Interviewer: The target is dTDP-glucose pyrophosphorylase from Lactobacillales: MTEIVIPLTAFILPMKKQGKMRLVKMTLNNWIMIHGMRAGRMIANKRKHQIQAKIMPLVDQAMVDGLAPIGAKTKFKFDWYLPDRRTDLDNWTFTHKFIFDAFQASSVRGQVFMPNDNLNFVVATYDDFRGIDKDNPRVEINWEN

The starting design is a 63-residue minibinder: MNVSFKRLGKTKKVAKNLNKEDALKLYEMYLPIYEKIADTPEEKEVLKIIKKLVKEYEEYVNS

Here is the predicted structure of the unmutated complex.
Amino acid sequence: MTEIVIPLTAFILPMKKQGKMRLVKMTLNNWIMIHGMRAGRMIANKRKHQIQAKIMPLVDQAMVDGLAPIGAKTKFKFDWYLPDRRTDLDNWTFTHKFIFDAFQASSVRGQVFMPNDNLNFVVATYDDFRGIDKDNPRVEINWEN
Amino acid sequence: MNVSFKRLGKTKKVAKNLNKEDALKLYEMYLPIYEKIADTPEEKEVLKIIKKLVKEYEEYVNS
Repeated sequence: MTEIVIPLTAFILPMKKQGKMRLVKMTLNNWIMIHGMRAGRMIANKRKHQIQAKIMPLVDQAMVDGLAPIGAKTKFKFDWYLPDRRTDLDNWTFTHKFIFDAFQASSVRGQVFMPNDNLNFVVATYDDFRGIDKDNPRVEINWEN
Repeated sequence: MNVSFKRLGKTKKVAKNLNKEDALKLYEMYLPIYEKIADTPEEKEVLKIIKKLVKEYEEYVNS
């Protein structure tokens, strides 16, 4: 059973790359490249907030619909349905950073969805490549504790 | 600070880092969420503020 589904378009943002406006995946290698740009820290901060804006409402809506907050000692399973084969799974798994940040920022009726992402709360992450889905690229996130 | 106003503050913080079109989109996404959960007077006030922000950003985007 899927607990949260995030469309991978949340991590694909328009930005200027090599003089052209392109859709850029906010995966590991591109994130490193952004930090190497002039004013890279400021650009990265803006991209982080753009990603946050796409994830937070999804988590908040799920909580409104009855999804319980993350408990202690949680093991997370990420099932990846990628848009193409051009970006390796390890680059996509970097986006855990954005996902856990959004989980910690999300709250409904005074409950924070994820109190913290330290080792008292996150004790395992598993990632499976499930296939290519060009029409609905997404990561399906399930957990147990 | 009231929990509902604290949540609005977090949403505004994210919106401040967006261009005006994306900020409008964010508030539009939150509008139905707040409509579903607004029950107390404080929550209903937050809902009124979100509606006002959507209208203000619509004008801002179109100006």

Where do they meet?

Designer: Mostly along a target helix spanning K46 to D65. The binder's first helix lies against target H49, A53 and M56, while its second follows P57, D60, Q61 and V64. A target loop, A105 to G110, borders the site. All structures and binding effects here are computed, and it would take experiments to confirm them.

Interviewer: What does M29Y do?

Designer: Binder M29, in the second helix, rests on target P57. The candidate ranks far worse than the start. It has no reliable placement on the target, perhaps because a rigid ring cannot fit where flexible methionine does.

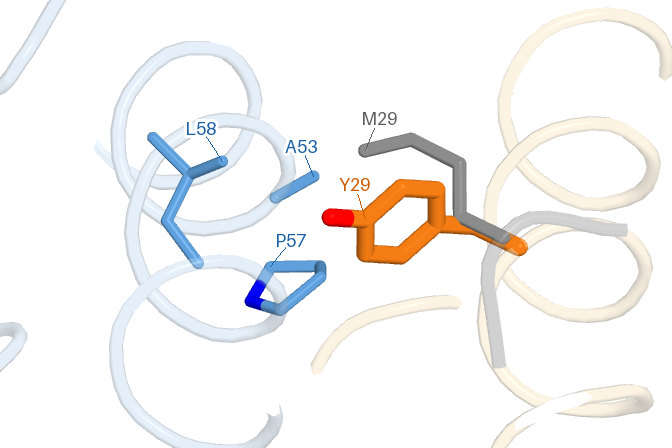
M29Y beside target A53, P57 and L58, with the old side chain gray, the new one orange and target residues blue. These views use one predicted model apiece and draw its polar contacts as dashes; only those that persist from model to model count as bonds in the text.

Interviewer: And E58K?

Designer: Binder E58, in the third helix, makes no lasting target contact. The ranking is essentially unchanged, so the start stays. Lysine makes none either, which probably explains why reversing the charge matters little.

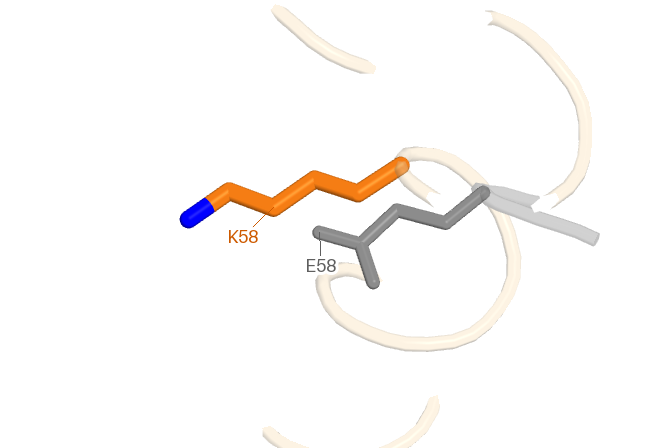
E58K, with no target residue near enough to draw.

Interviewer: What about I33Q?

Designer: Binder I33, in the second helix, lies against target Q61. The mutation is a large predicted loss. No dependable binding arrangement emerges, suggesting that this spot needs a nonpolar side chain, which can cover the carbon portion of even a polar neighbor.

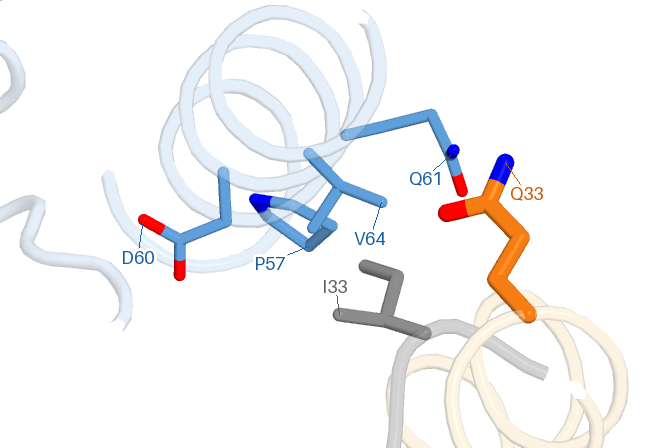
I33Q overlaid on the earlier pose, near target P57, Q61 and V64.

Interviewer: How do N17Y and K36A fare together?

Designer: Binder N17, in the first helix, touches target H49. Binder K36, in the second, lies on target V64 and forms a salt bridge with D65. The pair is computed to be strongly unfavorable, and its placement is uncertain. Alanine cannot keep the bridge, but the bulky tyrosine could also be responsible.

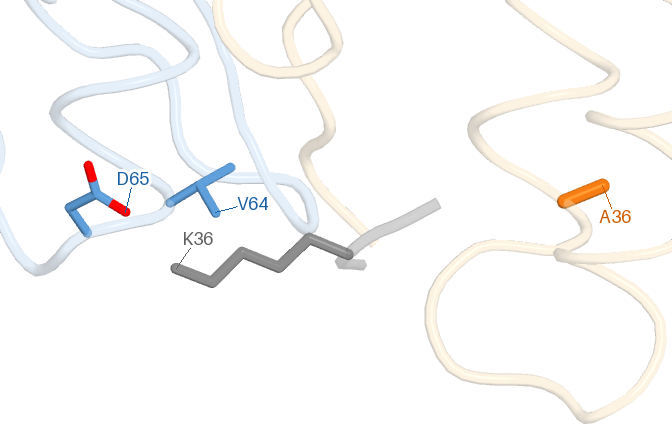
K36A overlaid on the earlier pose, near target V64 and D65.

Interviewer: What happens with R7Y?

Designer: Binder R7, in the first helix, forms a salt bridge with target D60 and a hydrogen bond to the A105 backbone. The candidate ranks better and becomes the best design so far. Tyrosine only grazes target R109, and binder V3 leaves target G110. However, binder K10 now touches target A105 and hydrogen-bonds to the Q104 backbone, while binder E43 meets target R109. Any benefit may therefore be indirect.

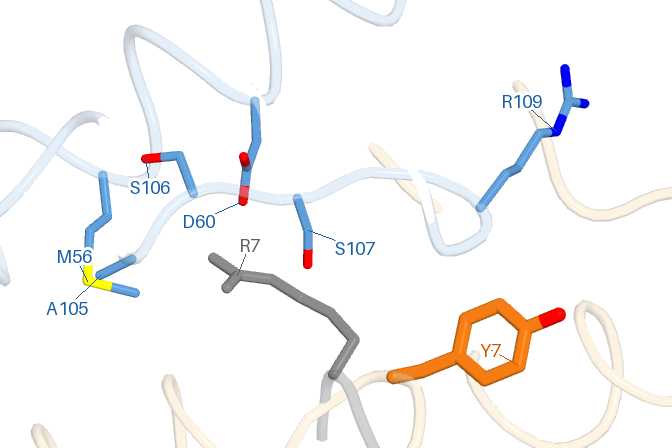
R7Y near target D60, A105 and R109.

Interviewer: On that design, what about Y30F with I37K?

Designer: Both sit in the second helix. Binder Y30 covers target P57 and D60, hydrogen-bonding to the latter. Binder I37 touches target V64 and R109, with a backbone hydrogen bond to R109. The result is a large predicted loss, with no convincing pose. Removing the hydroxyl could be costly, as could putting a charge against valine.

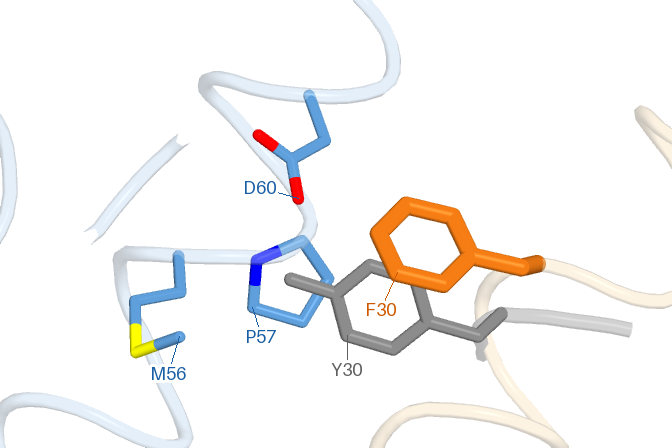
Y30F overlaid on the earlier pose, near target M56, P57 and D60.

Interviewer: And N2K, Y7N, V14L and N17Q together?

Designer: Binder N2, in the opening loop, has no stable partner, and Y7 grazes target R109. In the first helix, V14 touches target H49, Q52, A53 and M56, and N17 touches target H49. The candidate ranks about level and is not kept. Leucine retains target H49 and A53, glutamine retains H49, and asparagine skims the target loop. Binder M1 reaches target R109, but binder K10 and E43 lose their contacts, so the changes may offset one another.

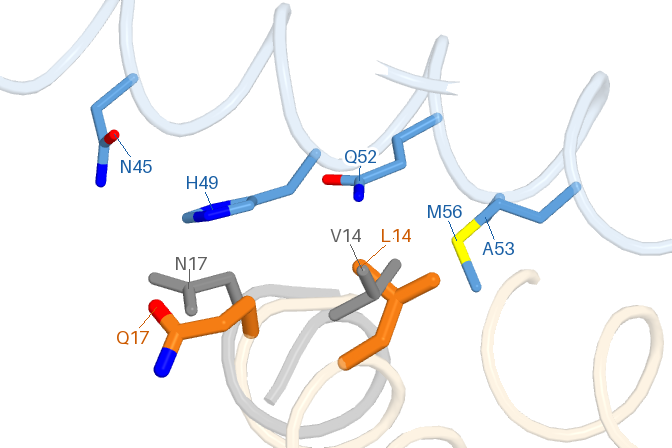
V14L and N17Q near target H49, Q52, A53 and M56.

Interviewer: What comes of L18F with I33N?

Designer: Binder L18, in the loop after the first helix, sits against target H49, Q50 and A53, while binder I33 meets target P57 and Q61. This ranks far worse, and the binder has no clear position. A polar residue at 33 is again a suspect, though phenylalanine might also crowd the target helix.

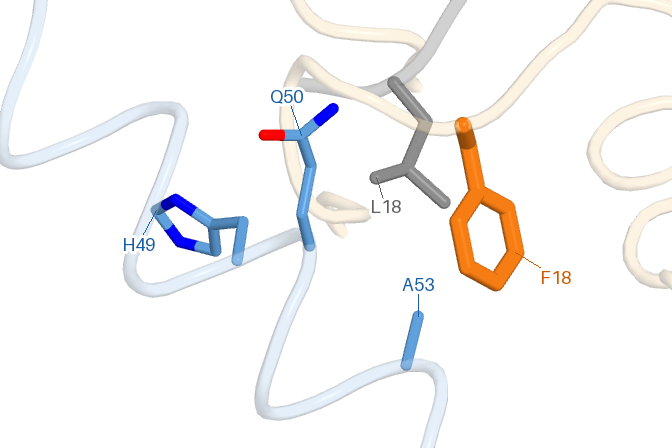
L18F overlaid on the earlier pose, near target H49, Q50 and A53.

Interviewer: How about Y7D, K10Y, V14L and N17H?

Designer: All lie in the first helix. Binder Y7 and K10 touch the target around R109, Q104 and A105, while V14 and N17 meet the target stretch from H49 to M56. The combination is computed to be favorable, and all four are carried forward.

The binder shifts. Its Y10 hydrogen-bonds to target Q52 and rests on M56, and its L14 covers target H49, Q52 and A53. Its H17 touches target K46 and H49, with a hydrogen bond to H49 and a backbone one to Q50. Binder D7 has no regular partner. Elsewhere, binder S4 bonds to the target S107 backbone and binder K13 meets target H49, while binder E43 stops packing against target R109. Rings that combine packing with hydrogen bonding plausibly suit this partly polar surface, but no single mutation can take the credit.

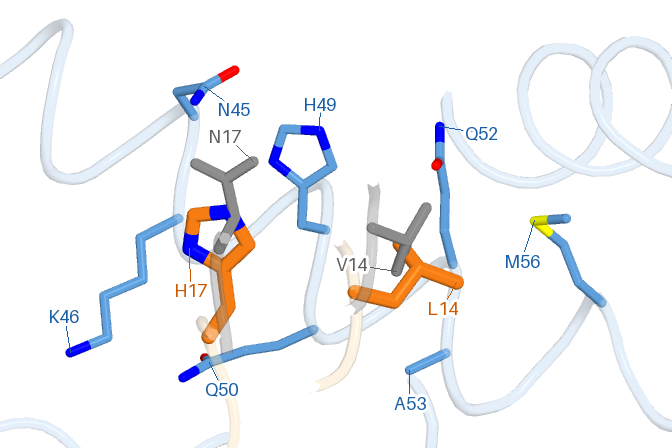
V14L and N17H near target K46, H49, Q50, Q52 and A53.

Interviewer: What does L14E do there?

Designer: Binder L14 covers target H49, Q52 and A53. Replacing it brings a large predicted loss. The complex is no longer well defined, probably because burying a carboxylate against alanine strips away its water with little compensation.

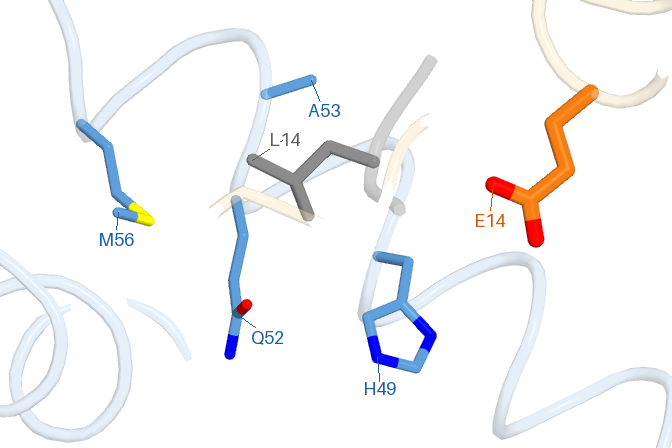
L14E overlaid on the earlier pose, near target H49, Q52, A53 and M56.

Interviewer: And H17R with E43R?

Designer: Binder H17 engages target K46, H49 and Q50, and E43, in the third helix, forms a salt bridge with target R109. The pair ranks far worse. In a different pose, binder R17 pairs with target D135, while binder R43 pairs with target D60 and bonds to the S107 backbone. Added positive charge near target K46 and R109 may disfavor the previous arrangement, and new salt bridges need not make up for that.

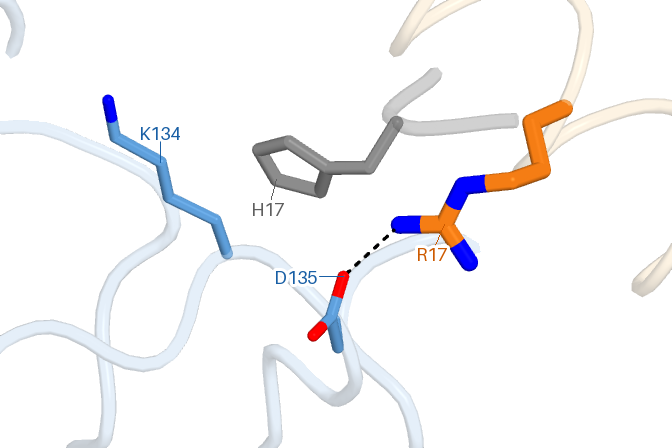
H17R near target K134 and D135, with the old binder overlaid on the new pose.

Interviewer: What about A38L?

Designer: Binder A38, in the loop after the second helix, only brushes target R109. The mutation is computed to be strongly unfavorable, leaving no trustworthy pose. That faint contact does not explain it, though the binder's own turn may lack room for leucine.

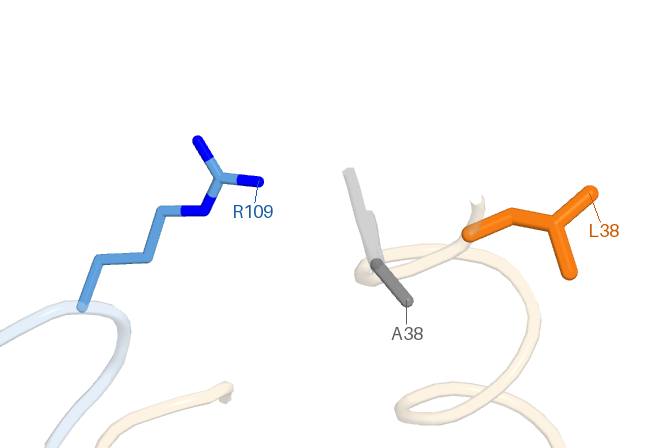
A38L overlaid on the earlier pose, near target R109.

Interviewer: And next door, D39E?

Designer: Binder D39 also brushes target R109. There is no appreciable predicted change, so aspartate stays. Glutamate preserves the charge and the light contact, which may be why, although binder S4 loses its bond to target S107.

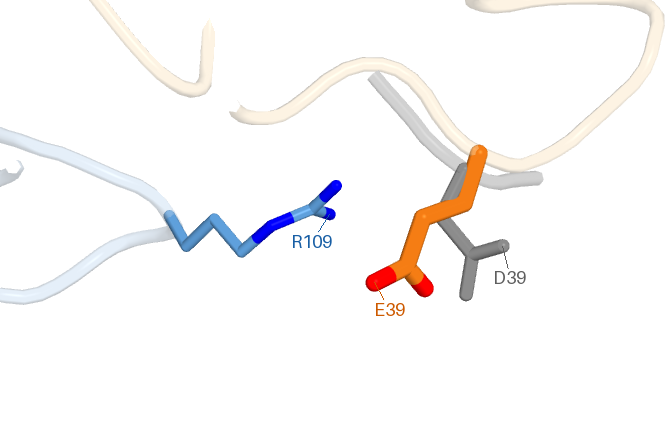
D39E near target R109.

Interviewer: How do Y10F, L14F, Y30V and K36R fare?

Designer: Binder Y10 and Y30 hydrogen-bond to target Q52 and D60 respectively, L14 packs around target A53, and K36 pairs with target D65. Changing them together gives a large predicted loss and no secure placement. Both tyrosine hydroxyls disappear and the packing shapes change, so several causes are plausible.

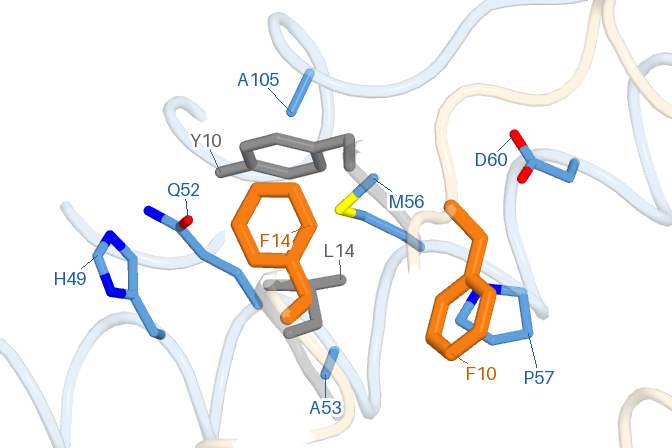
L14F and Y10F near target H49, Q52, A53 and M56.

Interviewer: What does N2K do alone?

Designer: In the best design so far, binder N2 touches target R109. The candidate ranks about the same and is set aside. Lysine finds no lasting partner, and the bond from binder S4 to target S107 goes, suggesting that both contacts are dispensable.

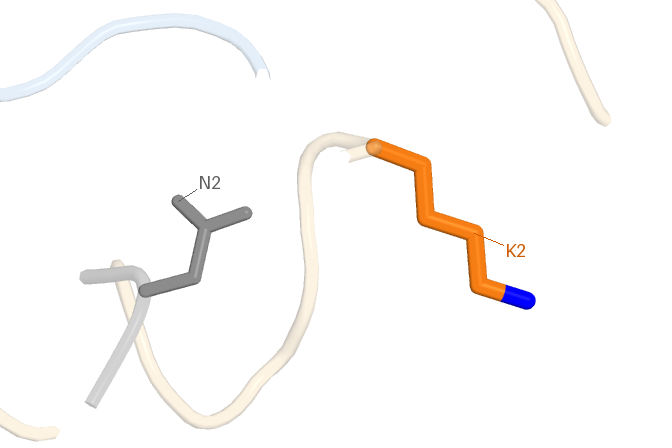
N2K with the old binder overlaid on the new pose and no target residue near enough to draw.

Interviewer: And S4Y with I37F?

Designer: Binder S4, in the first helix, bonds to the target S107 backbone. Binder I37 rests on target V64 and has a backbone hydrogen bond to R109. This is computed to be strongly unfavorable, and the binder cannot be placed with confidence. Either ring might be too bulky beside the target loop.

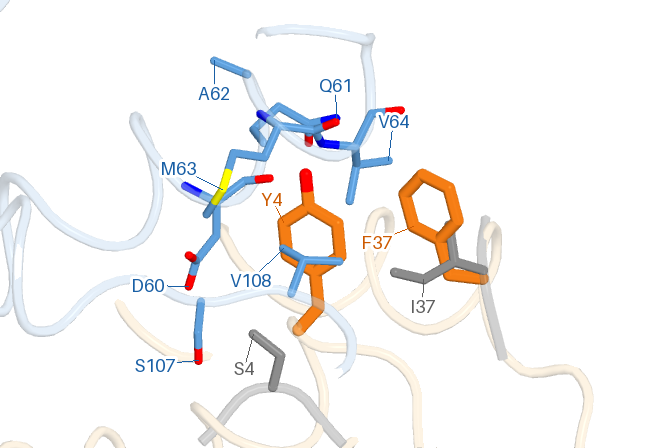
I37F and S4Y overlaid on the earlier pose, near target D60, V64, S107 and V108.

Interviewer: What about Y10I with L14E?

Designer: Binder Y10 meets target Q52 and M56, and binder L14 meets target H49, Q52 and A53. The candidate ranks far worse, without a settled pose. L14E does that alone, so little can be inferred about isoleucine at 10.

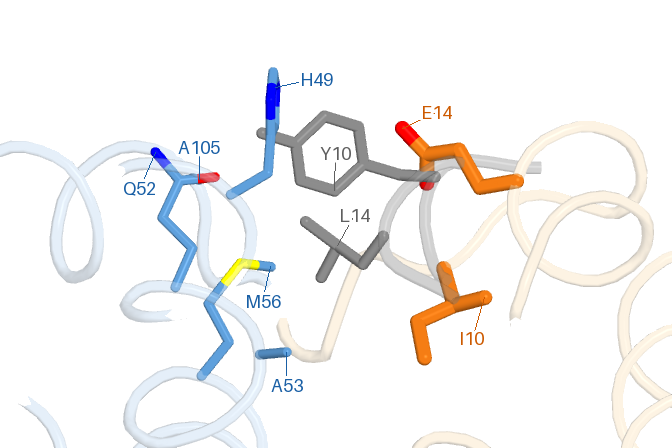
L14E and Y10I overlaid on the earlier pose, near target H49, Q52, A53 and M56.

Interviewer: How does L14Y compare?

Designer: It replaces the same leucine over target H49, Q52 and A53, and the predicted loss is large. Tyrosine keeps those contacts, adds target M56 and hydrogen-bonds to Q52, but binder Y10 loses its own bond to that glutamine. The larger side chain may compete with its neighbor, so extra contacts can mislead.

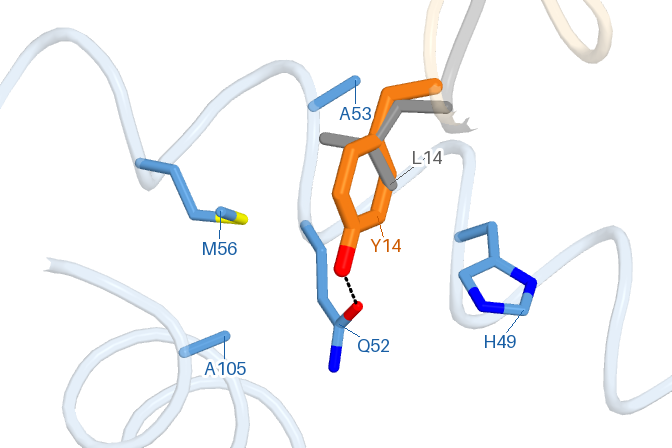
L14Y near target H49, Q52, A53 and M56.

Interviewer: And D7R with K13S?

Designer: Binder D7 has no consistent contact, and K13, also in the first helix, leans on target H49. The pair is a predicted gain and is kept. Arginine forms a salt bridge with target D60 and bonds to the A105 backbone, as in the start, while serine has no steady partner. Binder S4, L14 and H17 lose their contacts with target S107, Q52 and K46 respectively. Swapping a negative charge for a positive one near target D60 plausibly helps, but its effect cannot be separated from that of K13S.

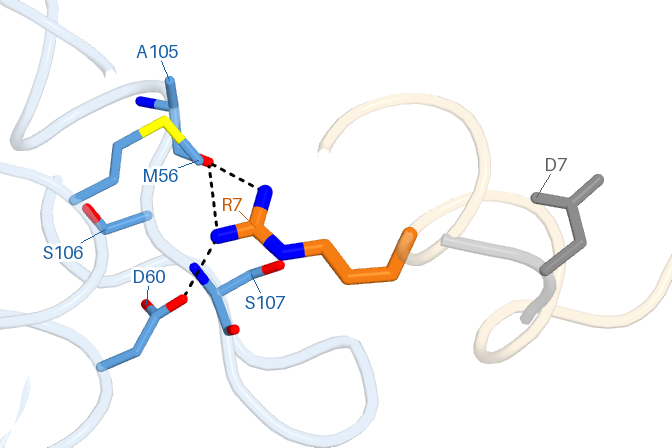
D7R near target M56, D60 and A105, with the old binder overlaid on the new pose.

Interviewer: Which design is best overall?

Designer: That candidate, which ranks far better than the start and has a confidently predicted interface. Its net mutations are K10Y, K13S, V14L and N17H: MNVSFKRLGYTKSLAKHLNKEDALKLYEMYLPIYEKIADTPEEKEVLKIIKKLVKEYEEYVNS

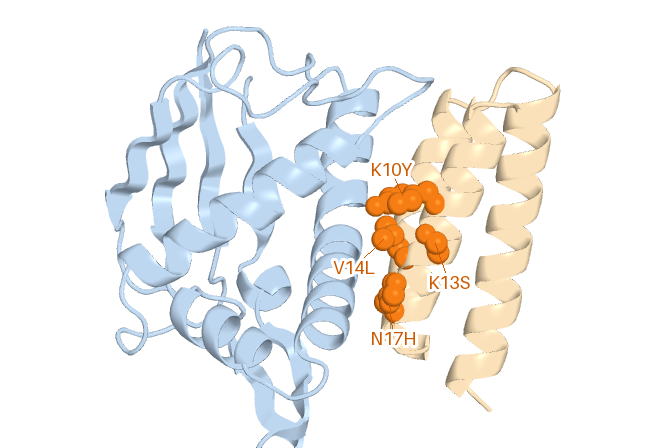
The final complex, with the target pale blue, the binder pale orange and side chains that differ from the start as orange spheres.

Interviewer: What does this target want from a binder?

Designer: The predictions favor a nonpolar strip along the target helix, edged with polar contacts. Binder L14, L18 and L26 gather around target A53, binder M29 covers target P57 and L58, and binder I33 and I37 continue over target Q61 and V64. Medium-sized, nonaromatic side chains appear to suit that strip.

Around it, the favored design has tyrosines at 10 and 30 to hydrogen-bond with target Q52 and D60, and histidine at 17 against target H49. Binder R7, K36 and E43 complement the charges of target D60, D65 and R109. Support for these comes mostly from modelled contacts and combined mutations, and position 7 seems to depend on its surroundings, since tyrosine ranks better than arginine in the starting design.

Binder positions 2, 39 and 58 tolerate the substitutions tried. The predictions argue against glutamate or tyrosine at 14, tyrosine at 29, a polar amide at 33 and leucine in the turn at 38.